# Editing a nanobody against a Metallosphaera signal-transduction protein

Target, a signal-transduction protein from Metallosphaera (possibly a single domain): MKLINNLKVSKVLITGPDTKVSDLLKTMTENSISIAIVSDGKVLGTVSKERLEKIERPEEPVSQFINENVITVTGDEDSLYLLSLLLKNKLDCLVLTKRNKILGALTLSDLLYSIQKRAELS

Starting nanobody, numbered sequentially along the chain: QVQLQESGGGLVQAGGSLRLSCKASGISLSSLVMTWYRQAPGKERELVALILPNGETATVDSVKGRFTISRDNVQNTVYLEMNNLKPEDTAVYYCNAMDFPTKRHYWGQGTQVTVSS

Structure prediction before any mutation:
């Protein structure tokens, strides 16, 4: 489990837009990674392993199946604000960045875990 | 004085349903983050579901599709609708309120839910 600023953070896989769904899914499974970020020098979008598993044409490039609505956050934000942002925008994750470097992703599970831990300090 | 009172727990057979209630007094629910937690014997307390002031909700994967959190601002009450109950849902269920600006938490006393197989 990885923590940054007391937030649970998911490791990400960064891949190119022409990567086949089947190849990406294999790599994510082998490395226990649930979120991929698709980039060609700039971030194009994100996709979850869960969504990739439901694609019926695994030979196609991943760029056809990404969510292009990428929201980046710094980790300094309040976890409830981050949860609201994720839910409002119907995202699988928020992308955690610092100084233009991708540090990981914040999934629903990550945010709920972080909220649970803060409640124990009440 | 802020007080939370849970009710609606009890004994139910697997596959059954219960609705838990959490009535708040001393503060309006409209500005609070309301959360249901549960604690089974010998386990850590875990988050089950929450509802934000703006009405957005979230649930953990283990209860997704089976449990629904809702809020009635007129009755100042939060609910947890639990369907298709399983023995592993057996726990004491706690209502938690968080005052968003201050981050202060308030806890209820809990209500027992027991699901028999």

All structures and binding outcomes here are computed, not measured.

## Trial 1: glycine in place of Lys103

Does this edit make the binder less sticky toward the target?

Prediction: Yes, less sticky. In CDR3, Lys103 forms a salt bridge with target Asp78. With glycine, the binder cannot be placed reliably, perhaps because the charge pair is gone or the loop is looser.

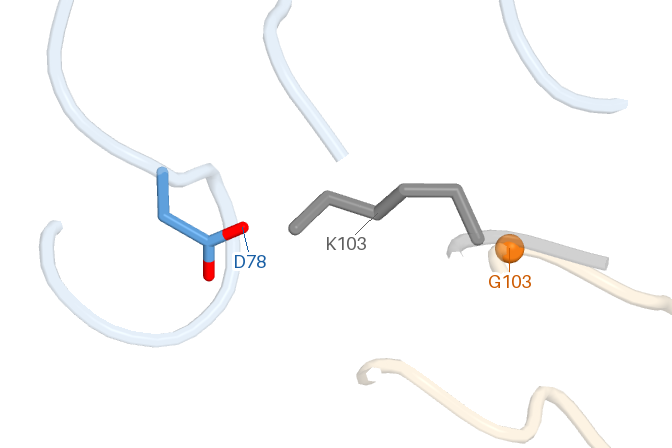
Glycine in place of Lys103 near Asp78, with the old side chain gray, the new residue orange and the target blue. Throughout, dashed lines are the polar contacts of just the one model drawn; only those that persist from model to model count as bonds in the text.

## Trial 2: glutamate in place of Ala58

Does this edit render the binder less effective at binding?

Prediction: Yes, far less effective. Ala58 in CDR2 grazes target Leu87, Leu108 and Leu112. The variant's position is uncertain, but a larger, charged group probably fits poorly among these leucines.

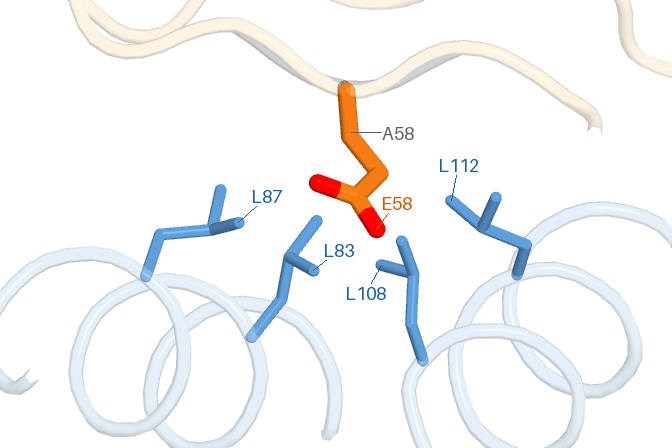
Glutamate in place of Ala58, overlaid on the earlier pose near target Leu87, Leu108 and Leu112.

## Trial 3: threonine in place of Val33

Is this edit favourable for binding?

Prediction: Yes, favourable. Both residues rest against target Leu80 from CDR1. Threonine keeps valine's branched shape and adds a hydroxyl, though the contacts do not explain the gain. Thr33 joins the working design.

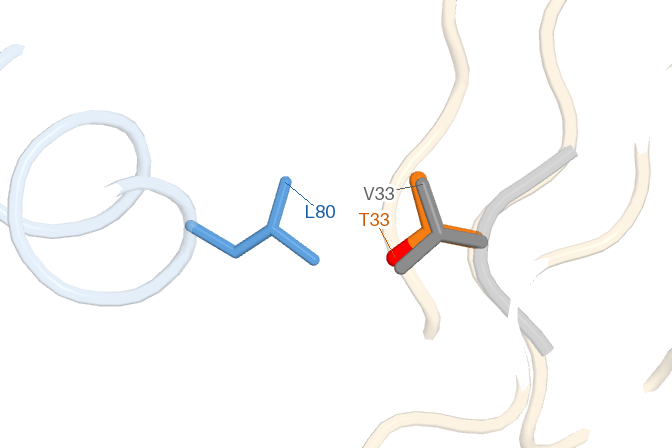
Threonine in place of Val33 beside target Leu80.

## Trial 4: leucine in place of Asn54, phenylalanine in place of Thr59, glutamine in place of His105

Do these edits make the binder less sticky?

Prediction: Yes, less sticky. In CDR2, position 54 loses its light contact with target Ser84 and Lys88, while position 59 still brushes Leu112 but leaves Leu108. In CDR3, Gln105 keeps histidine's contact with target Ala119 and hydrogen-bonds to Ser122. No single edit can be blamed.

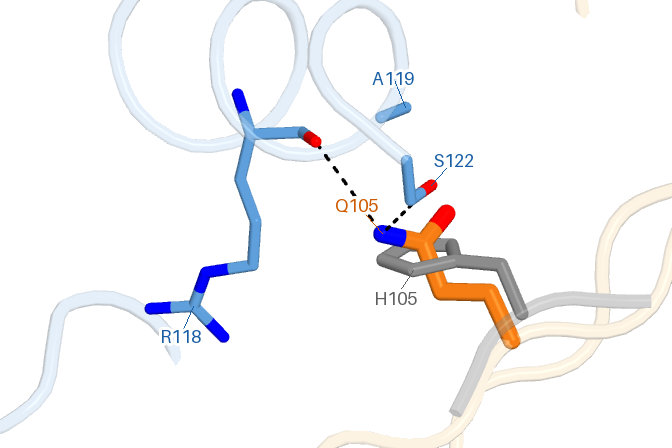
Glutamine in place of His105 near target Ala119 and Ser122.

## Trial 5: tyrosine in place of both Phe100 and Lys103, glutamine in place of His105

Do these edits render the binder less effective?

Prediction: Yes, far less effective. Beforehand, Phe100 lies against target Asp78 and Leu80, Lys103 pairs with Asp78 near the like-charged Arg118, and His105 meets Ala119 and Ser122. No dependable arrangement emerges afterwards. Lost charge or added bulk in CDR3 could contribute.

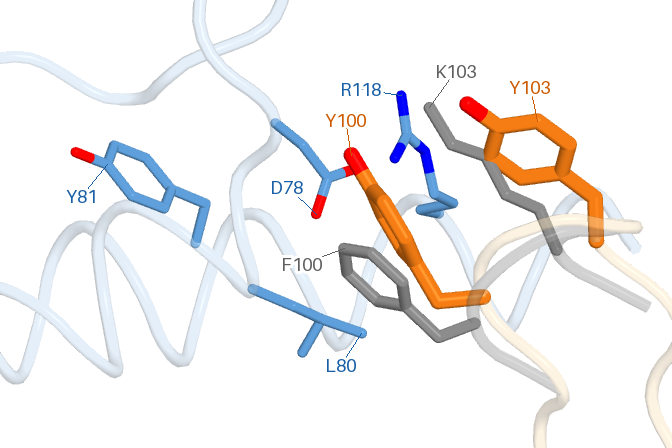
Tyrosines in place of Phe100 and Lys103, overlaid on the earlier pose near target Asp78, Leu80 and Arg118.

## Trial 6: serine in place of Phe100

Is this edit favourable for binding?

Prediction: Yes, favourable. Phenylalanine presses against target Asp78 and Leu80, whereas serine only skims them. A small polar group may be easier to accommodate beside the aspartate than a greasy ring. Ser100 is carried forward.

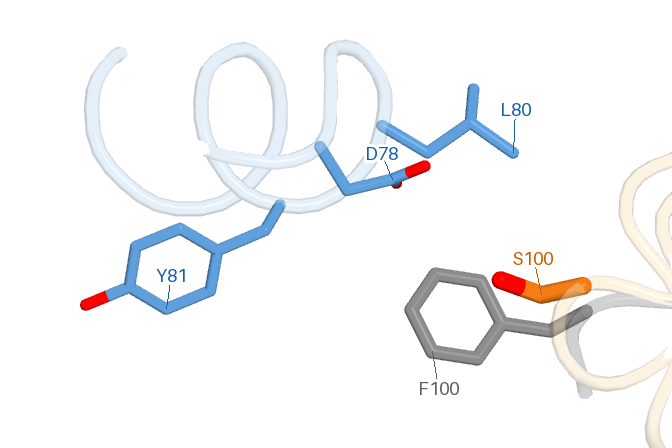
Serine in place of Phe100 near target Asp78 and Leu80.

## Trial 7: threonine in place of Pro53, alanine in place of Asn54, phenylalanine in place of Met98

Do these edits make the binder less sticky?

Prediction: No, stickier. Position 53 in CDR2 has no lasting target contact either way, and Ala54 grazes target Lys88 but no longer Ser84. In CDR3, Phe98 takes over methionine's packing against target Leu80.

The gain comes even though binder Leu47 leaves target Ile115 and binder Lys103 loses its salt bridge, so that bridge appears dispensable here. All three edits enter the working design, with none individually credited.

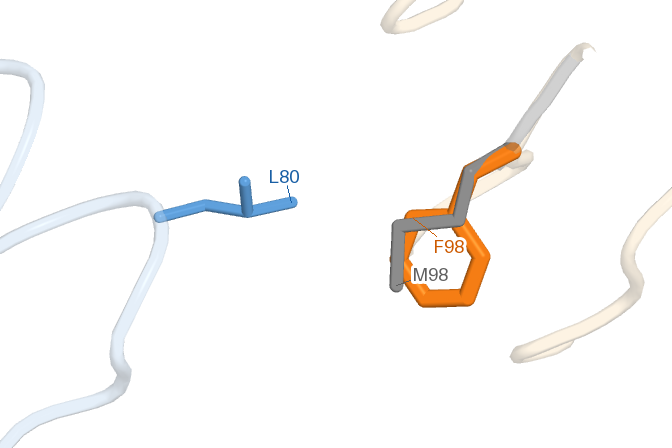
Phenylalanine in place of Met98 beside target Leu80.

## Trial 8: aspartate in place of Leu52, tyrosine in place of Thr57, glycine in place of Ala58

Do these edits render the binder less effective?

Prediction: Yes, far less effective. In the working design's CDR2, Leu52 sits against target Leu83 and Ser84, Thr57 brushes Leu87, and Ala58 rests on Leu112. The variant has no trustworthy placement. Adding charge beside target Leu83 and removing alanine's methyl are both plausible causes.

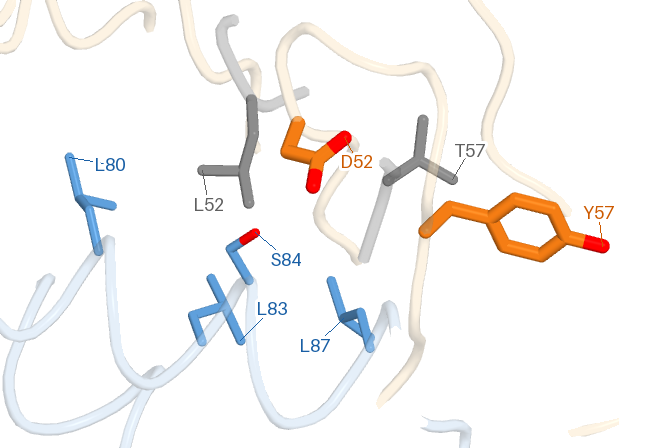
Aspartate in place of Leu52 and tyrosine in place of Thr57 near target Leu83, Ser84 and Leu87.

## Trial 9: arginine in place of Glu56

Is this edit favourable for binding?

Prediction: No, strongly unfavourable. Glu56 in CDR2 lies along target Leu87 and Lys88, forming a salt bridge with the lysine. The arginine variant cannot be positioned with confidence, but repulsion between two positive charges is a likely explanation.

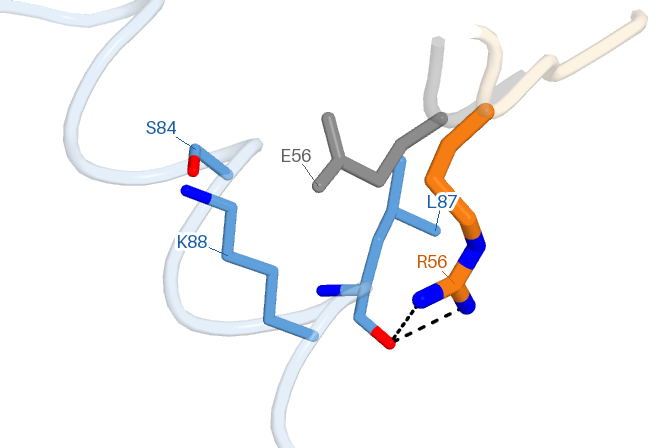
Arginine in place of Glu56 near target Leu87 and Lys88.

## Trial 10: serine in place of Ala54, glutamate in place of Ala58, arginine in place of His105

Do these edits make the binder less sticky?

Prediction: Yes, much less sticky. The original residues touch target Lys88 (lightly), Leu112, and the Ala119 and Ser122 pair, respectively. The new contacts are uncertain. Glu58 is the leading suspect, given its effect alone in trial 2.

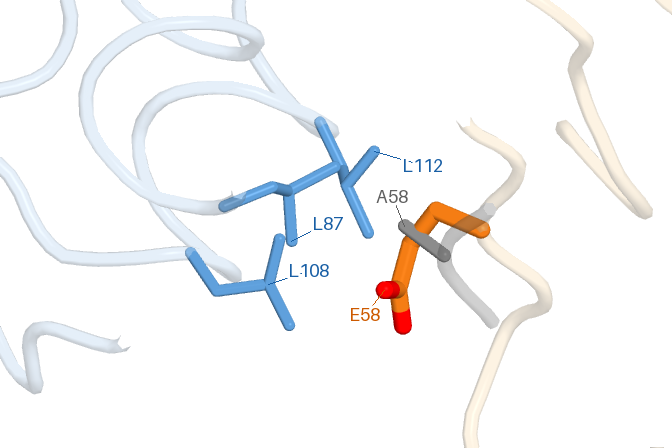
Glutamate in place of Ala58 near target Leu87, Leu108 and Leu112.

## Trial 11: asparagine in place of His105

Does this edit render the binder less effective?

Prediction: No, about equally effective. Packing against target Ala119 and Ser122 gives way to a hydrogen bond with Ser122, apparently an even trade. Binder Leu47 also shifts from target Leu112 to Ile115, and binder Phe98 reaches target Arg118. The working design keeps His105.

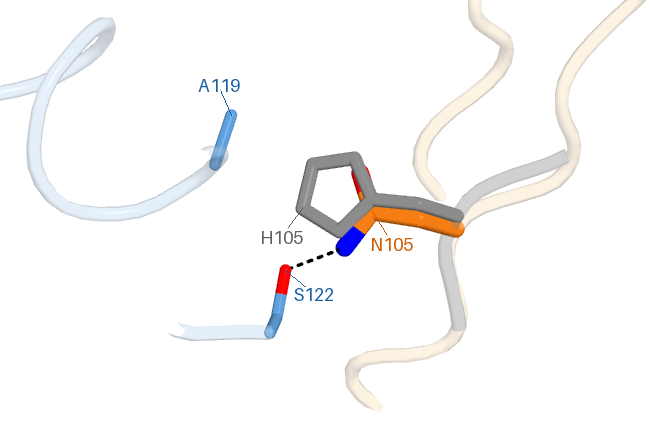
Asparagine in place of His105 near target Ala119 and Ser122.

## Trial 12: leucine in place of Phe98

Is this edit favourable for binding?

Prediction: Neutral, neither favourable nor harmful. Leucine also meets target Leu80, although binder Leu47 loses touch with target Leu112. Position 98 seems to need no aromatic ring for this hydrophobic contact. Phe98 stays.

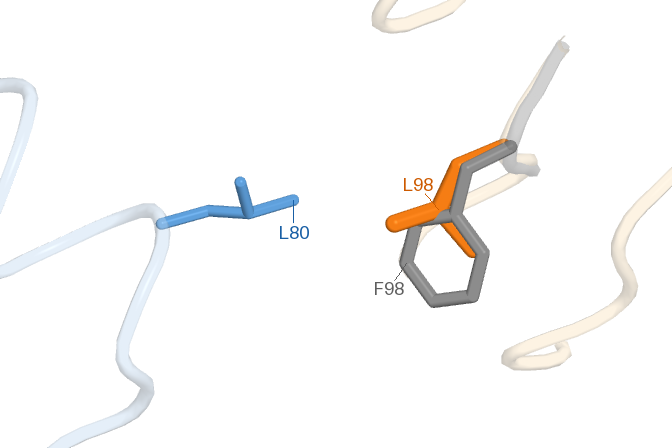
Leucine in place of Phe98 beside target Leu80.

## Trial 13: histidine in place of Leu52

Does this edit make the binder less sticky?

Prediction: Yes, much less sticky. Histidine retains the contact with target Ser84 but loses Leu83. A flat, polar ring probably cannot reproduce leucine's fit against this helix.

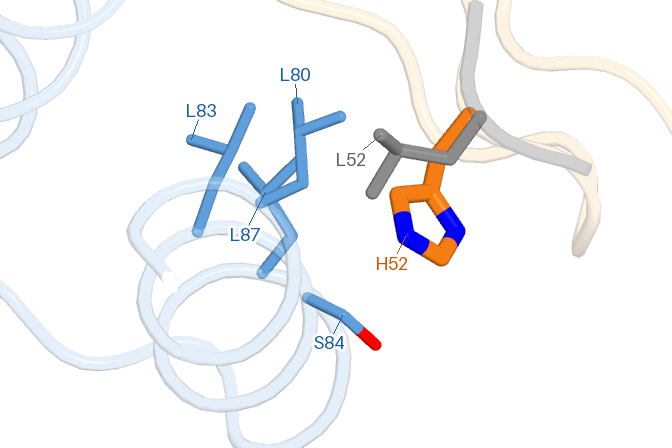
Histidine in place of Leu52 near target Leu83 and Ser84.

## Trial 14: valine in place of Leu29, leucine in place of Glu56, asparagine in place of His105

Do these edits render the binder less effective?

Prediction: No, about equally effective. Position 29 in CDR1 still makes no consistent contact. Leu56 lies against target Leu87 and Lys88 without a salt bridge, and Asn105 again hydrogen-bonds to Ser122. Binder Leu47, Leu50 and Phe98 gain contacts with target Ile115, Leu112 and Arg118, respectively.

Hydrophobic packing may substitute for the charge pair at position 56, though the other edits could mask a cost. The working design is unchanged.

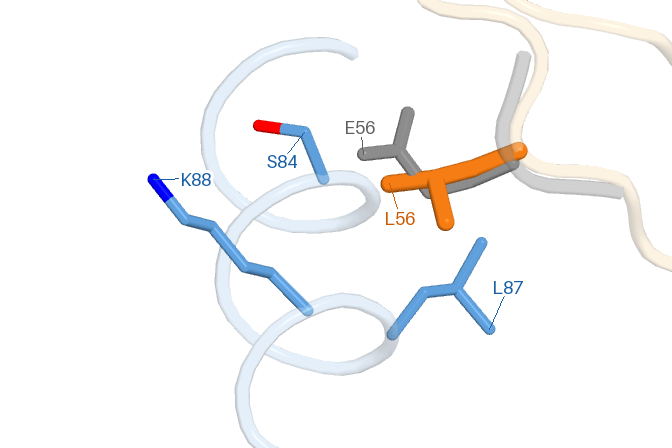
Leucine in place of Glu56 near target Leu87 and Lys88.

## Trial 15: tyrosine in place of Leu52

Is this edit favourable for binding?

Prediction: No, strongly unfavourable. Tyrosine keeps leucine's contacts with target Leu83 and Ser84, adds Leu80 and Leu87, and hydrogen-bonds to the backbone of Leu80 and Ser84. Binder Trp107 also reaches target Ala119.

However, binder Thr33, Tyr37 and Ala58 lose their packing on target Leu80, Gln116 and Leu112, respectively. The large ring may gain its local contacts by shifting the wider interface.

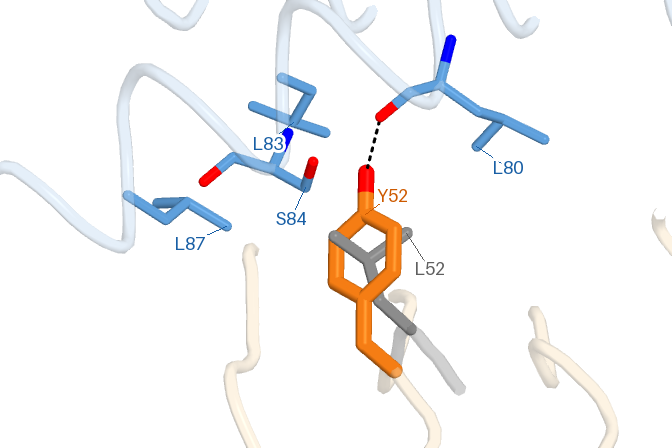
Tyrosine in place of Leu52 near target Leu80, Leu83, Ser84 and Leu87.

## Trial 16: valine in place of Thr33, arginine in place of Glu56, leucine in place of Ala58

Do these edits make the binder less sticky?

Prediction: Yes, much less sticky. They alter the residues facing target Leu80, Lys88 and Leu112, and no reliable complex results. Arg56 was damaging alone and Val33 undoes an earlier gain, so the effect of Leu58 remains unknown.

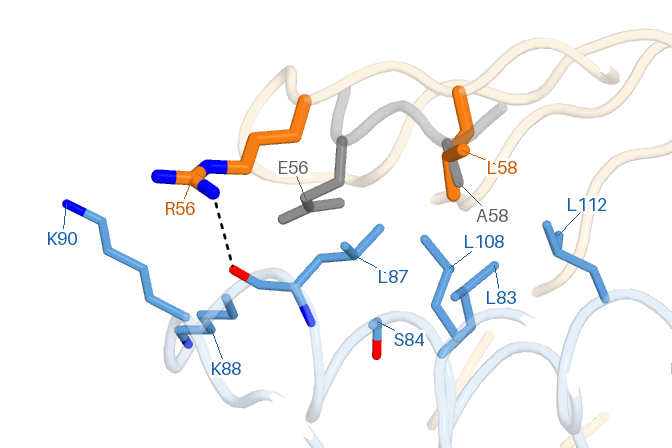
Arginine in place of Glu56 and leucine in place of Ala58 near target Leu87, Lys88 and Leu112.

## What this target wants from a binder

The best design comes from trial 7 and carries Thr33, Thr53, Ala54, Phe98 and Ser100 as its edits. It is predicted to bind far better than the starting nanobody, with a confidently modelled interface.

Final sequence: QVQLQESGGGLVQAGGSLRLSCKASGISLSSLTMTWYRQAPGKERELVALILTAGETATVDSVKGRFTISRDNVQNTVYLEMNNLKPEDTAVYYCNAFDSPTKRHYWGQGTQVTVSS

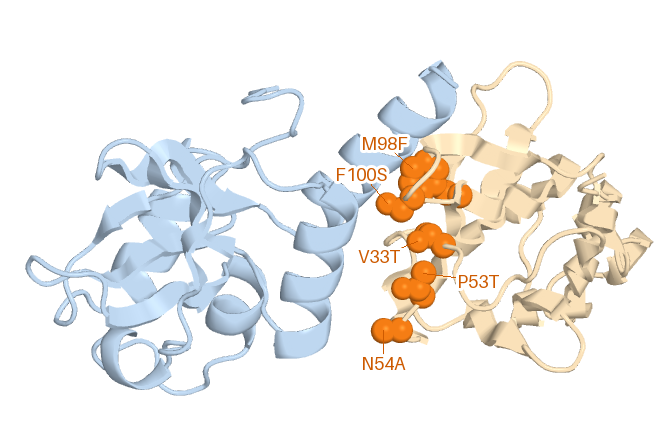
The final complex, with the target pale blue, the binder pale orange and the edited side chains as orange spheres.

The predictions favour close, largely hydrophobic packing against the target's helices. Target Leu80 suits threonine at binder position 33 and phenylalanine or leucine at 98, with a small serine nearby at 100. Target Leu83 and Ser84 suit leucine at 52, and Leu112 suits alanine at 58. Target Leu87 and Lys88 accept glutamate, and possibly leucine, at 56, while the terminal Ser122 accepts histidine or asparagine at 105.

The binder's Leu50 also rests on target Leu83. Its framework contributes through Tyr37 against target Gln116 and Ala119, and Leu47 against Leu112 and Gln116, including a backbone hydrogen bond to Gln116. These three binder positions are untested by edits.

The predictions argue against histidine or tyrosine at binder position 52, arginine at 56, glutamate at 58 and, at least in the starting design, glycine at 103. They favour side chains that preserve the overall fit over those that merely add local contacts.